User: How can a small helical binder grip a surface that mixes charged side chains, aromatic rings and exposed backbone? The target is an antibiotic biosynthesis monooxygenase, possibly a single domain of it.

Target: MIMRTWRGWTRREDADAYADYLMETGHPGYVSTPGNQGVTFTRRDDGDRTEFFLVTLWESWEAVRAFAGDEPGTAVFYPQDDRYLVDRETTVDHFEVFAH

Starting minibinder: QRFPPDASPEERRVLEPIIAESEELLRLIAPVDTEEARAAIREARELIAAVRRGENPGIGRLWGALYWLRRVYPDYLAQ

Backbone model:
Amino acid sequence: MIMRTWRGWTRREDADAYADYLMETGHPGYVSTPGNQGVTFTRRDDGDRTEFFLVTLWESWEAVRAFAGDEPGTAVFYPQDDRYLVDRETTVDHFEVFAH
Amino acid sequence: QRFPPDASPEERRVLEPIIAESEELLRLIAPVDTEEARAAIREARELIAAVRRGENPGIGRLWGALYWLRRVYPDYLAQ
Repeated sequence: MIMRTWRGWTRREDADAYADYLMETGHPGYVSTPGNQGVTFTRRDDGDRTEFFLVTLWESWEAVRAFAGDEPGTAVFYPQDDRYLVDRETTVDHFEVFAH
Repeated sequence: QRFPPDASPEERRVLEPIIAESEELLRLIAPVDTEEARAAIREARELIAAVRRGENPGIGRLWGALYWLRRVYPDYLAQ
């Protein structure tokens, strides 16, 4: 089982709109991909910004590659992300899940 | 971890029905006249072409391009 993680930041006043956007776009894409084992989206305020921490679980590296392609460590952004994000990780981290 | 750009046989079997549905969707929404729709269509076409060449650009990118179109043009997708 592989865990994928990514972080992004919005202005605090944009946080609710970005959360709604994620639930309408990114979240359905993850859940509908074969081999997805779970999706956990989290947020916390950090001064004038809200940090989003997105966690997804995948049954194998094959499942990760089917979703993310041949460069799974490179973050992919939709044009609409630029409307919300004031900062973002350009990479995606991967971890082997040894206990769940 | 880095993977080769070419899609495996198993990945191609997953991608093929999604690509076929995506091509039909793009044919039906091509008359839409906004820059956002045209940009999403171009992105989706580029991703489809990559899969047709035997590459794996990742289904997440295709979902992003097409999901925005489905959200904005629901009457079209109900056909």

Advisor: It has to cover nonpolar patches while satisfying the polar groups it buries. The structures and binding effects described here, however plausible, are predictions rather than measurements.

Initially, the backbone of binder Asn56, Ile59 and Gly60, around the start of helix 3, hydrogen-bonds to target Ala66, Phe67 and Asp70. Binder Trp63 and Tyr67 lie along the target's Glu24 to Gly29 stretch.

User: What does G58E+W63N+R71H do?

Advisor: Predicted binding is weaker, and the mutant cannot be placed reliably. In the starting binder, loop residue Gly58 skims target Arg65 through Gly69, Trp63 covers target Gly29, and Arg71 pairs with target Glu24. Crowding, lost aromatic surface or lost charge could each contribute.

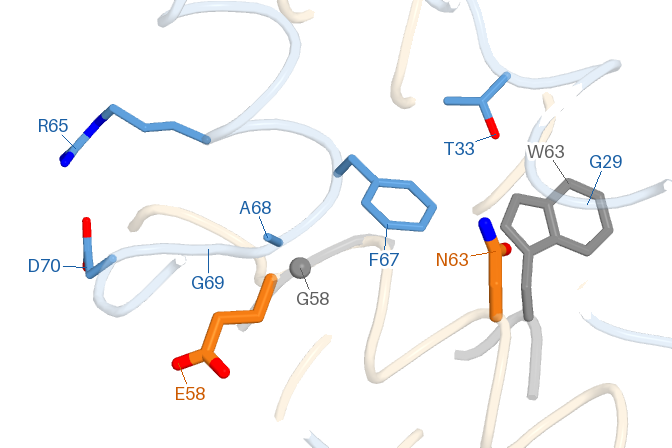
G58E and W63N near target Gly29 and Phe67, with old side chains gray, new ones orange and target residues blue. Only one of the repeated predictions is pictured each time, with dashes for its possible hydrogen bonds; the text goes by what most predictions agree on, which may be fewer bonds.

User: And E11Q+W68R?

Advisor: Predicted affinity increases greatly, making this the running best. In helix 1, position 11 trades a salt bridge with target Arg65 for contact with Ala66. In helix 3, position 68 moves from target Gln80 to Tyr78. The binder shifts, also reaching target Thr33 and Pro34, so the gain may reflect a better overall fit. Neither swap can be credited alone.

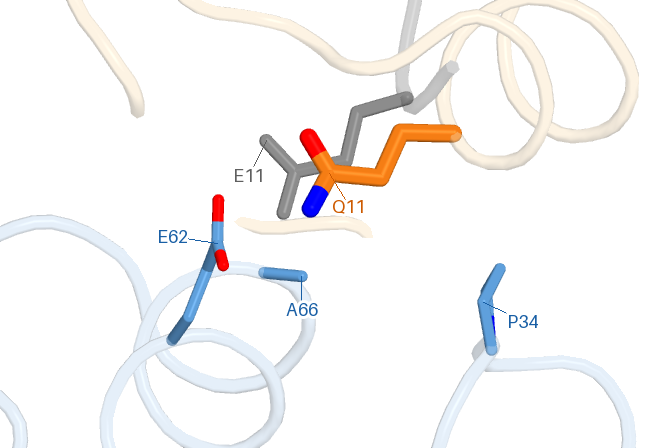
E11Q near target Pro34, Glu62 and Ala66, with the old binder laid onto the new pose.

User: Building on that, E43Y+G58Q?

Advisor: It comes out far behind in the prediction. Position 43, in helix 2, still meets target Tyr78, and Gln58 presses against target Gly69. The binder moves, losing hydrogen bonds from Asn56 to target Asp70 and from Tyr67 to target Glu24. Together with the Glu58 mutant, this suggests little room at 58.

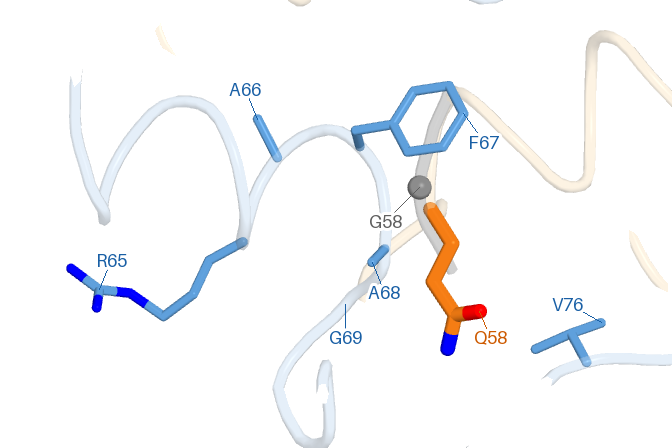
G58Q beside target Arg65 through Gly69.

User: What about P17G+P31R+G64H?

Advisor: This mutant is predicted to stabilize the complex and becomes the running best. Gly64, in helix 3, only grazes target Thr25, whereas histidine nestles against Thr25 and Tyr78 and hydrogen-bonds to Tyr21. A polar ring plausibly fills a gap, although the swaps at 17 and 31, which lack steady target contacts, may also matter.

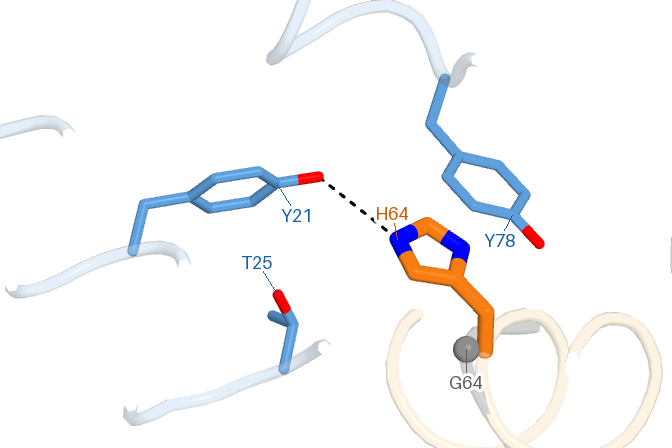
G64H among target Tyr21, Thr25 and Tyr78.

User: How does D6N+I41K fare?

Advisor: Predicted binding is about the same, so neither swap is kept. Neutralizing loop residue Asp6 removes its salt bridge with target Arg65, suggesting that pairing is dispensable. Position 41, in helix 2, has no lasting target contact either way.

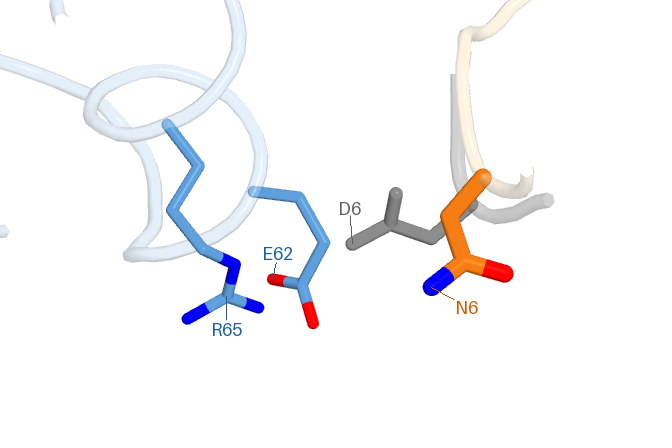
D6N near target Glu62 and Arg65.

User: And P57M+G60N+Y67R?

Advisor: It is predicted to destabilize the complex severely, leaving no dependable binding arrangement. In the running best, Pro57 brushes target Ala68 and Gly69, Gly60 bonds to target Phe67's backbone, and Tyr67 lies over target Glu24 and Thr25. Asparagine may crowd the backbone pairing, and arginine lacks tyrosine's ring, but the effects cannot be separated.

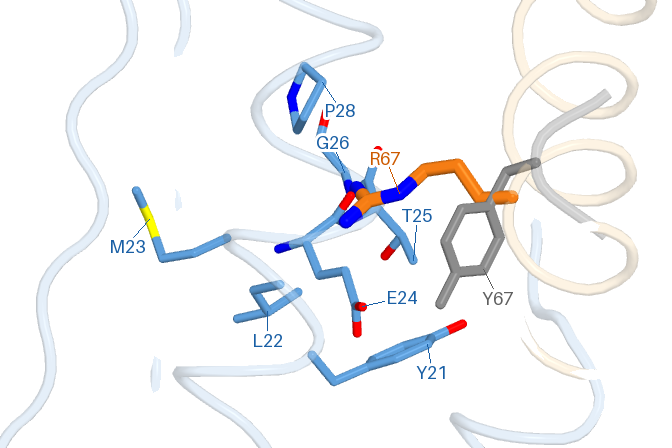
Y67R near target Glu24 and Thr25, with the mutant laid onto the earlier pose.

User: What happens with E10Q+E43K?

Advisor: The prediction is essentially level, and the running best stays. Gln10, in helix 1, touches target Pro34 as glutamate does, while Lys43 gives up a faint contact with target Tyr78. Binder Arg61 gains a hydrogen bond to target Ala68's backbone. Neither negative charge seems essential.

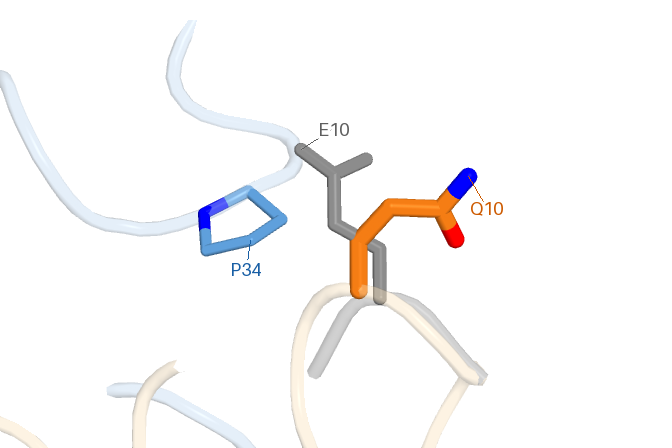
E10Q beside target Pro34.

User: And with E10F+W63K?

Advisor: Predicted binding is far weaker, and the mutant's placement is uncertain. Trp63 ordinarily covers target Pro28 and Gly29, where glycine leaves room for a broad ring. Lysine, like asparagine earlier, probably cannot replace that surface, though phenylalanine beside target Pro34 may share the blame.

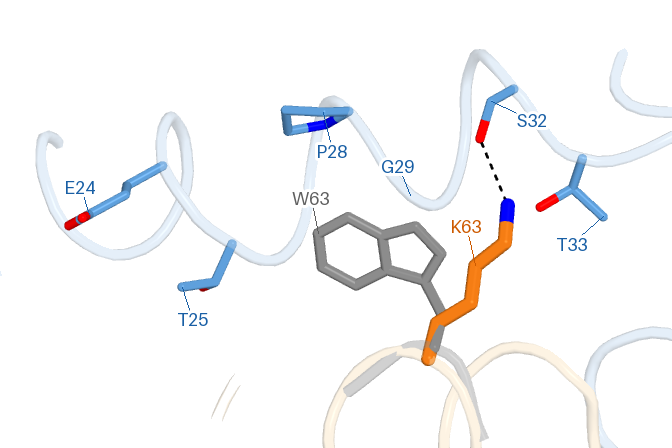
W63K near target Pro28 and Gly29.

User: What about H64Y+Y67I?

Advisor: Predicted affinity hardly changes, so the running best stands. Tyr64 retains contact with target Thr25 and Tyr78, and Ile67 with Thr25. Hydrogen bonds to target Tyr21 and Glu24 disappear, hinting that packing matters more here.

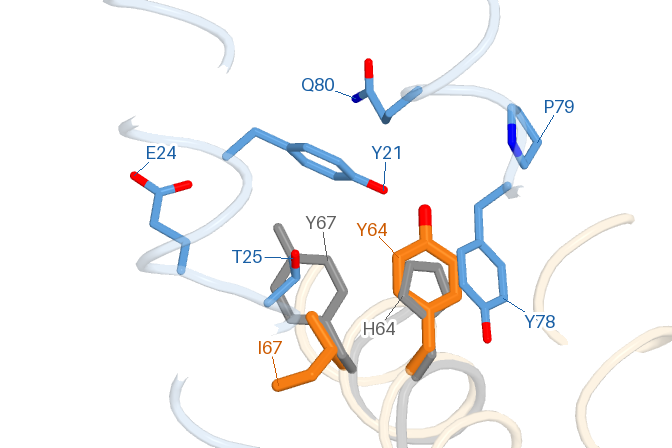
H64Y and Y67I near target Tyr21, Glu24, Thr25 and Tyr78.

User: How about I41K+P74A?

Advisor: This comes out ahead in the prediction, and both swaps carry forward. Neither position steadily touches the target, so contacts don't explain it. Replacing proline may steady helix 3, but that swap is not tested alone.

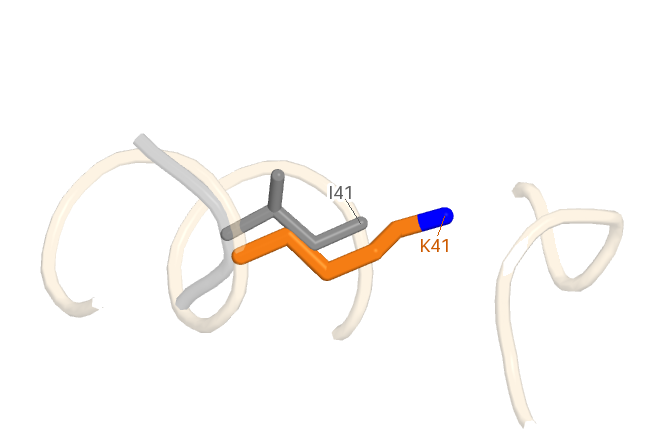
I41K, with no target residue close enough to draw.

User: What does I59V+G60F do?

Advisor: Predicted affinity decreases. The backbone hydrogen bonds survive, but the shorter Val59 no longer rests against target Ala66. Phe60 reaches target Phe67, Val76 and Tyr78. That added contact may bring crowding, or fail to repay the loss at 59.

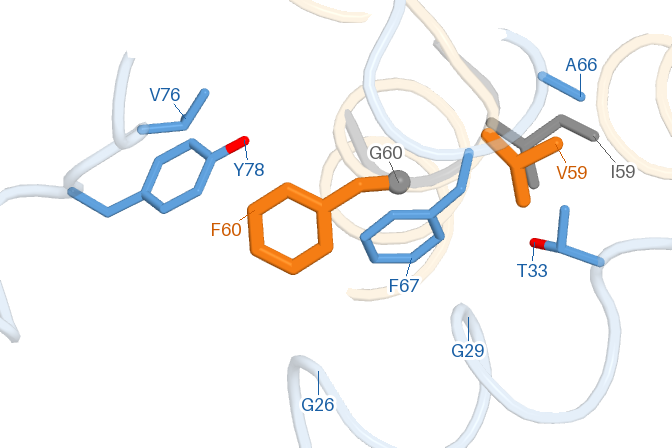
I59V and G60F near target Ala66, Phe67, Val76 and Tyr78.

User: And I59M+R61K+H64F?

Advisor: It roughly ties the running best in the prediction and is not kept. Met59 preserves the backbone bonds, Lys61 meets target Val76 as arginine does, and Phe64 contacts target Thr25 and Tyr78 without bonding to Tyr21. Binder Trp63 gains a hydrogen bond to target Thr33, while Asn56 loses its bond to target Asp70. Position 64 appears to accept various rings.

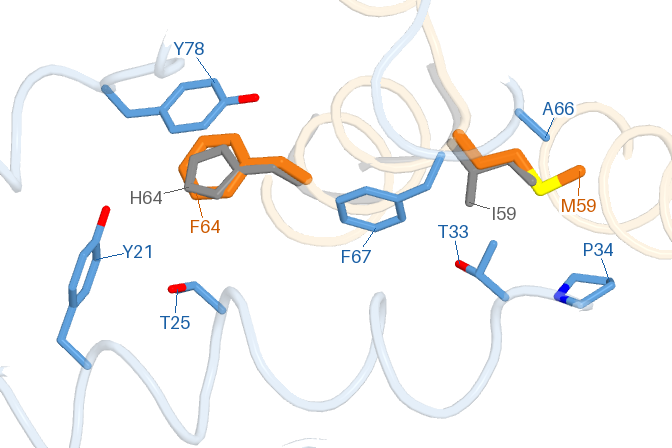
I59M and H64F near target Thr25, Ala66 and Tyr78.

User: What about N56T+G60S?

Advisor: Predicted binding is weaker. Thr56 lacks asparagine's hydrogen bond to target Arg65's backbone. Ser60 adds a bond to target Phe67, but binder His64 loses its link to target Tyr21. Asparagine's reach may matter, or even serine may be too large at 60.

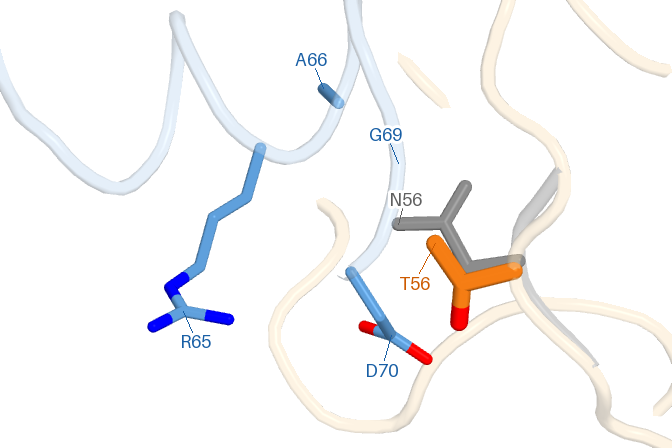
N56T near target Arg65, Gly69 and Asp70.

User: How does Q11N+E43L+G60F fare?

Advisor: The mutant falls behind in the prediction. The shorter Asn11 keeps target Pro34 but loses Ala66, and Leu43 has no steady partner. Phe60 contacts target Gly26, Phe67 and Tyr78, while binder His64's hydrogen bond disappears. Bulk at 60 is again a suspect.

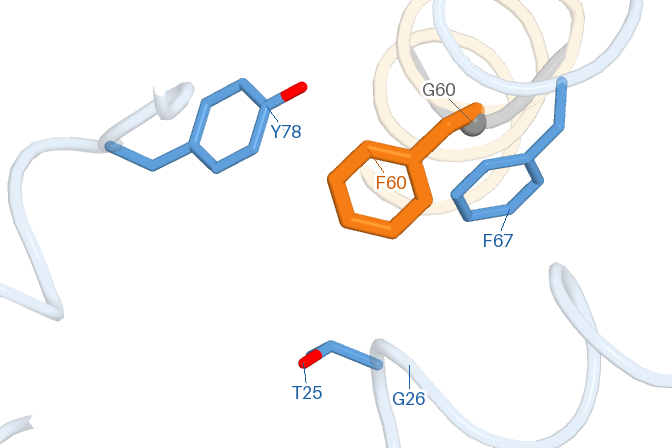
G60F among target Gly26, Phe67 and Tyr78.

User: And I59K+Y67H?

Advisor: These swaps are predicted to destabilize the complex. Lys59 adds hydrogen bonds to target Gly29, Ser32 and Thr33, but His67 lacks tyrosine's bond to target Glu24, and His64 loses its bond to target Tyr21. Stripping water from lysine's charge may cost more than its new bonds return.

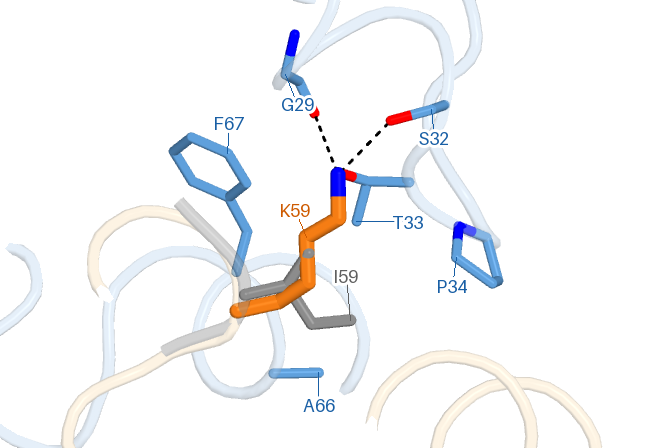
I59K near target Gly29, Ser32 and Thr33.

User: What happens with E10A+L15T+E35P?

Advisor: Predicted binding is stronger, giving a new running best. Ala10 keeps the contact with target Pro34, although binder Gln11 loses it. A small nonpolar group suits proline's ring, but positions 15 and 35 have no steady target contact, and the cause remains unclear.

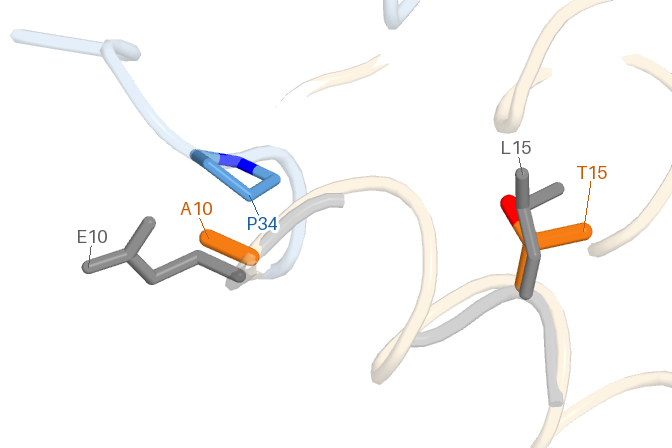
E10A and L15T near target Pro34.

User: Which design is best overall, and what does this target want?

Advisor: That mutant, which comes out far ahead of the start in the prediction and has a confidently modelled interface. It carries E10A+E11Q+L15T+P17G+P31R+E35P+I41K+G64H+W68R+P74A.

Final sequence: QRFPPDASPAQRRVTEGIIAESEELLRLIARVDTPEARAAKREARELIAAVRRGENPGIGRLWHALYRLRRVYADYLAQ

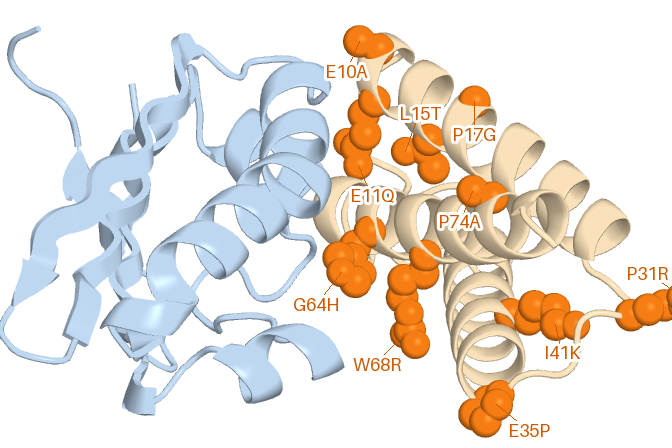
The final complex, with the target pale blue, the binder pale orange and side chains that differ from the start as orange spheres.

Because the swaps come in groups, preferences at single positions are inferences. The predictions favor a close backbone fit against target Arg65 through Asp70, using binder Asn56, glycines at 58 and 60, and a nonpolar isoleucine or methionine at 59.

Along helix 3, they favor arginine or lysine at 61 against target Val76, Trp63 over target Pro28 and Gly29, a ring at 64 against target Tyr78, and tyrosine or isoleucine at 67 against target Thr25. From helix 1, Ala10 and Val14 meet target Pro34, and Gln11 meets target Ala66.

They disfavor mutants that add side chains at 58 or 60, put lysine at 59 or replace Trp63, and extra contacts alone do not assure stronger predicted binding.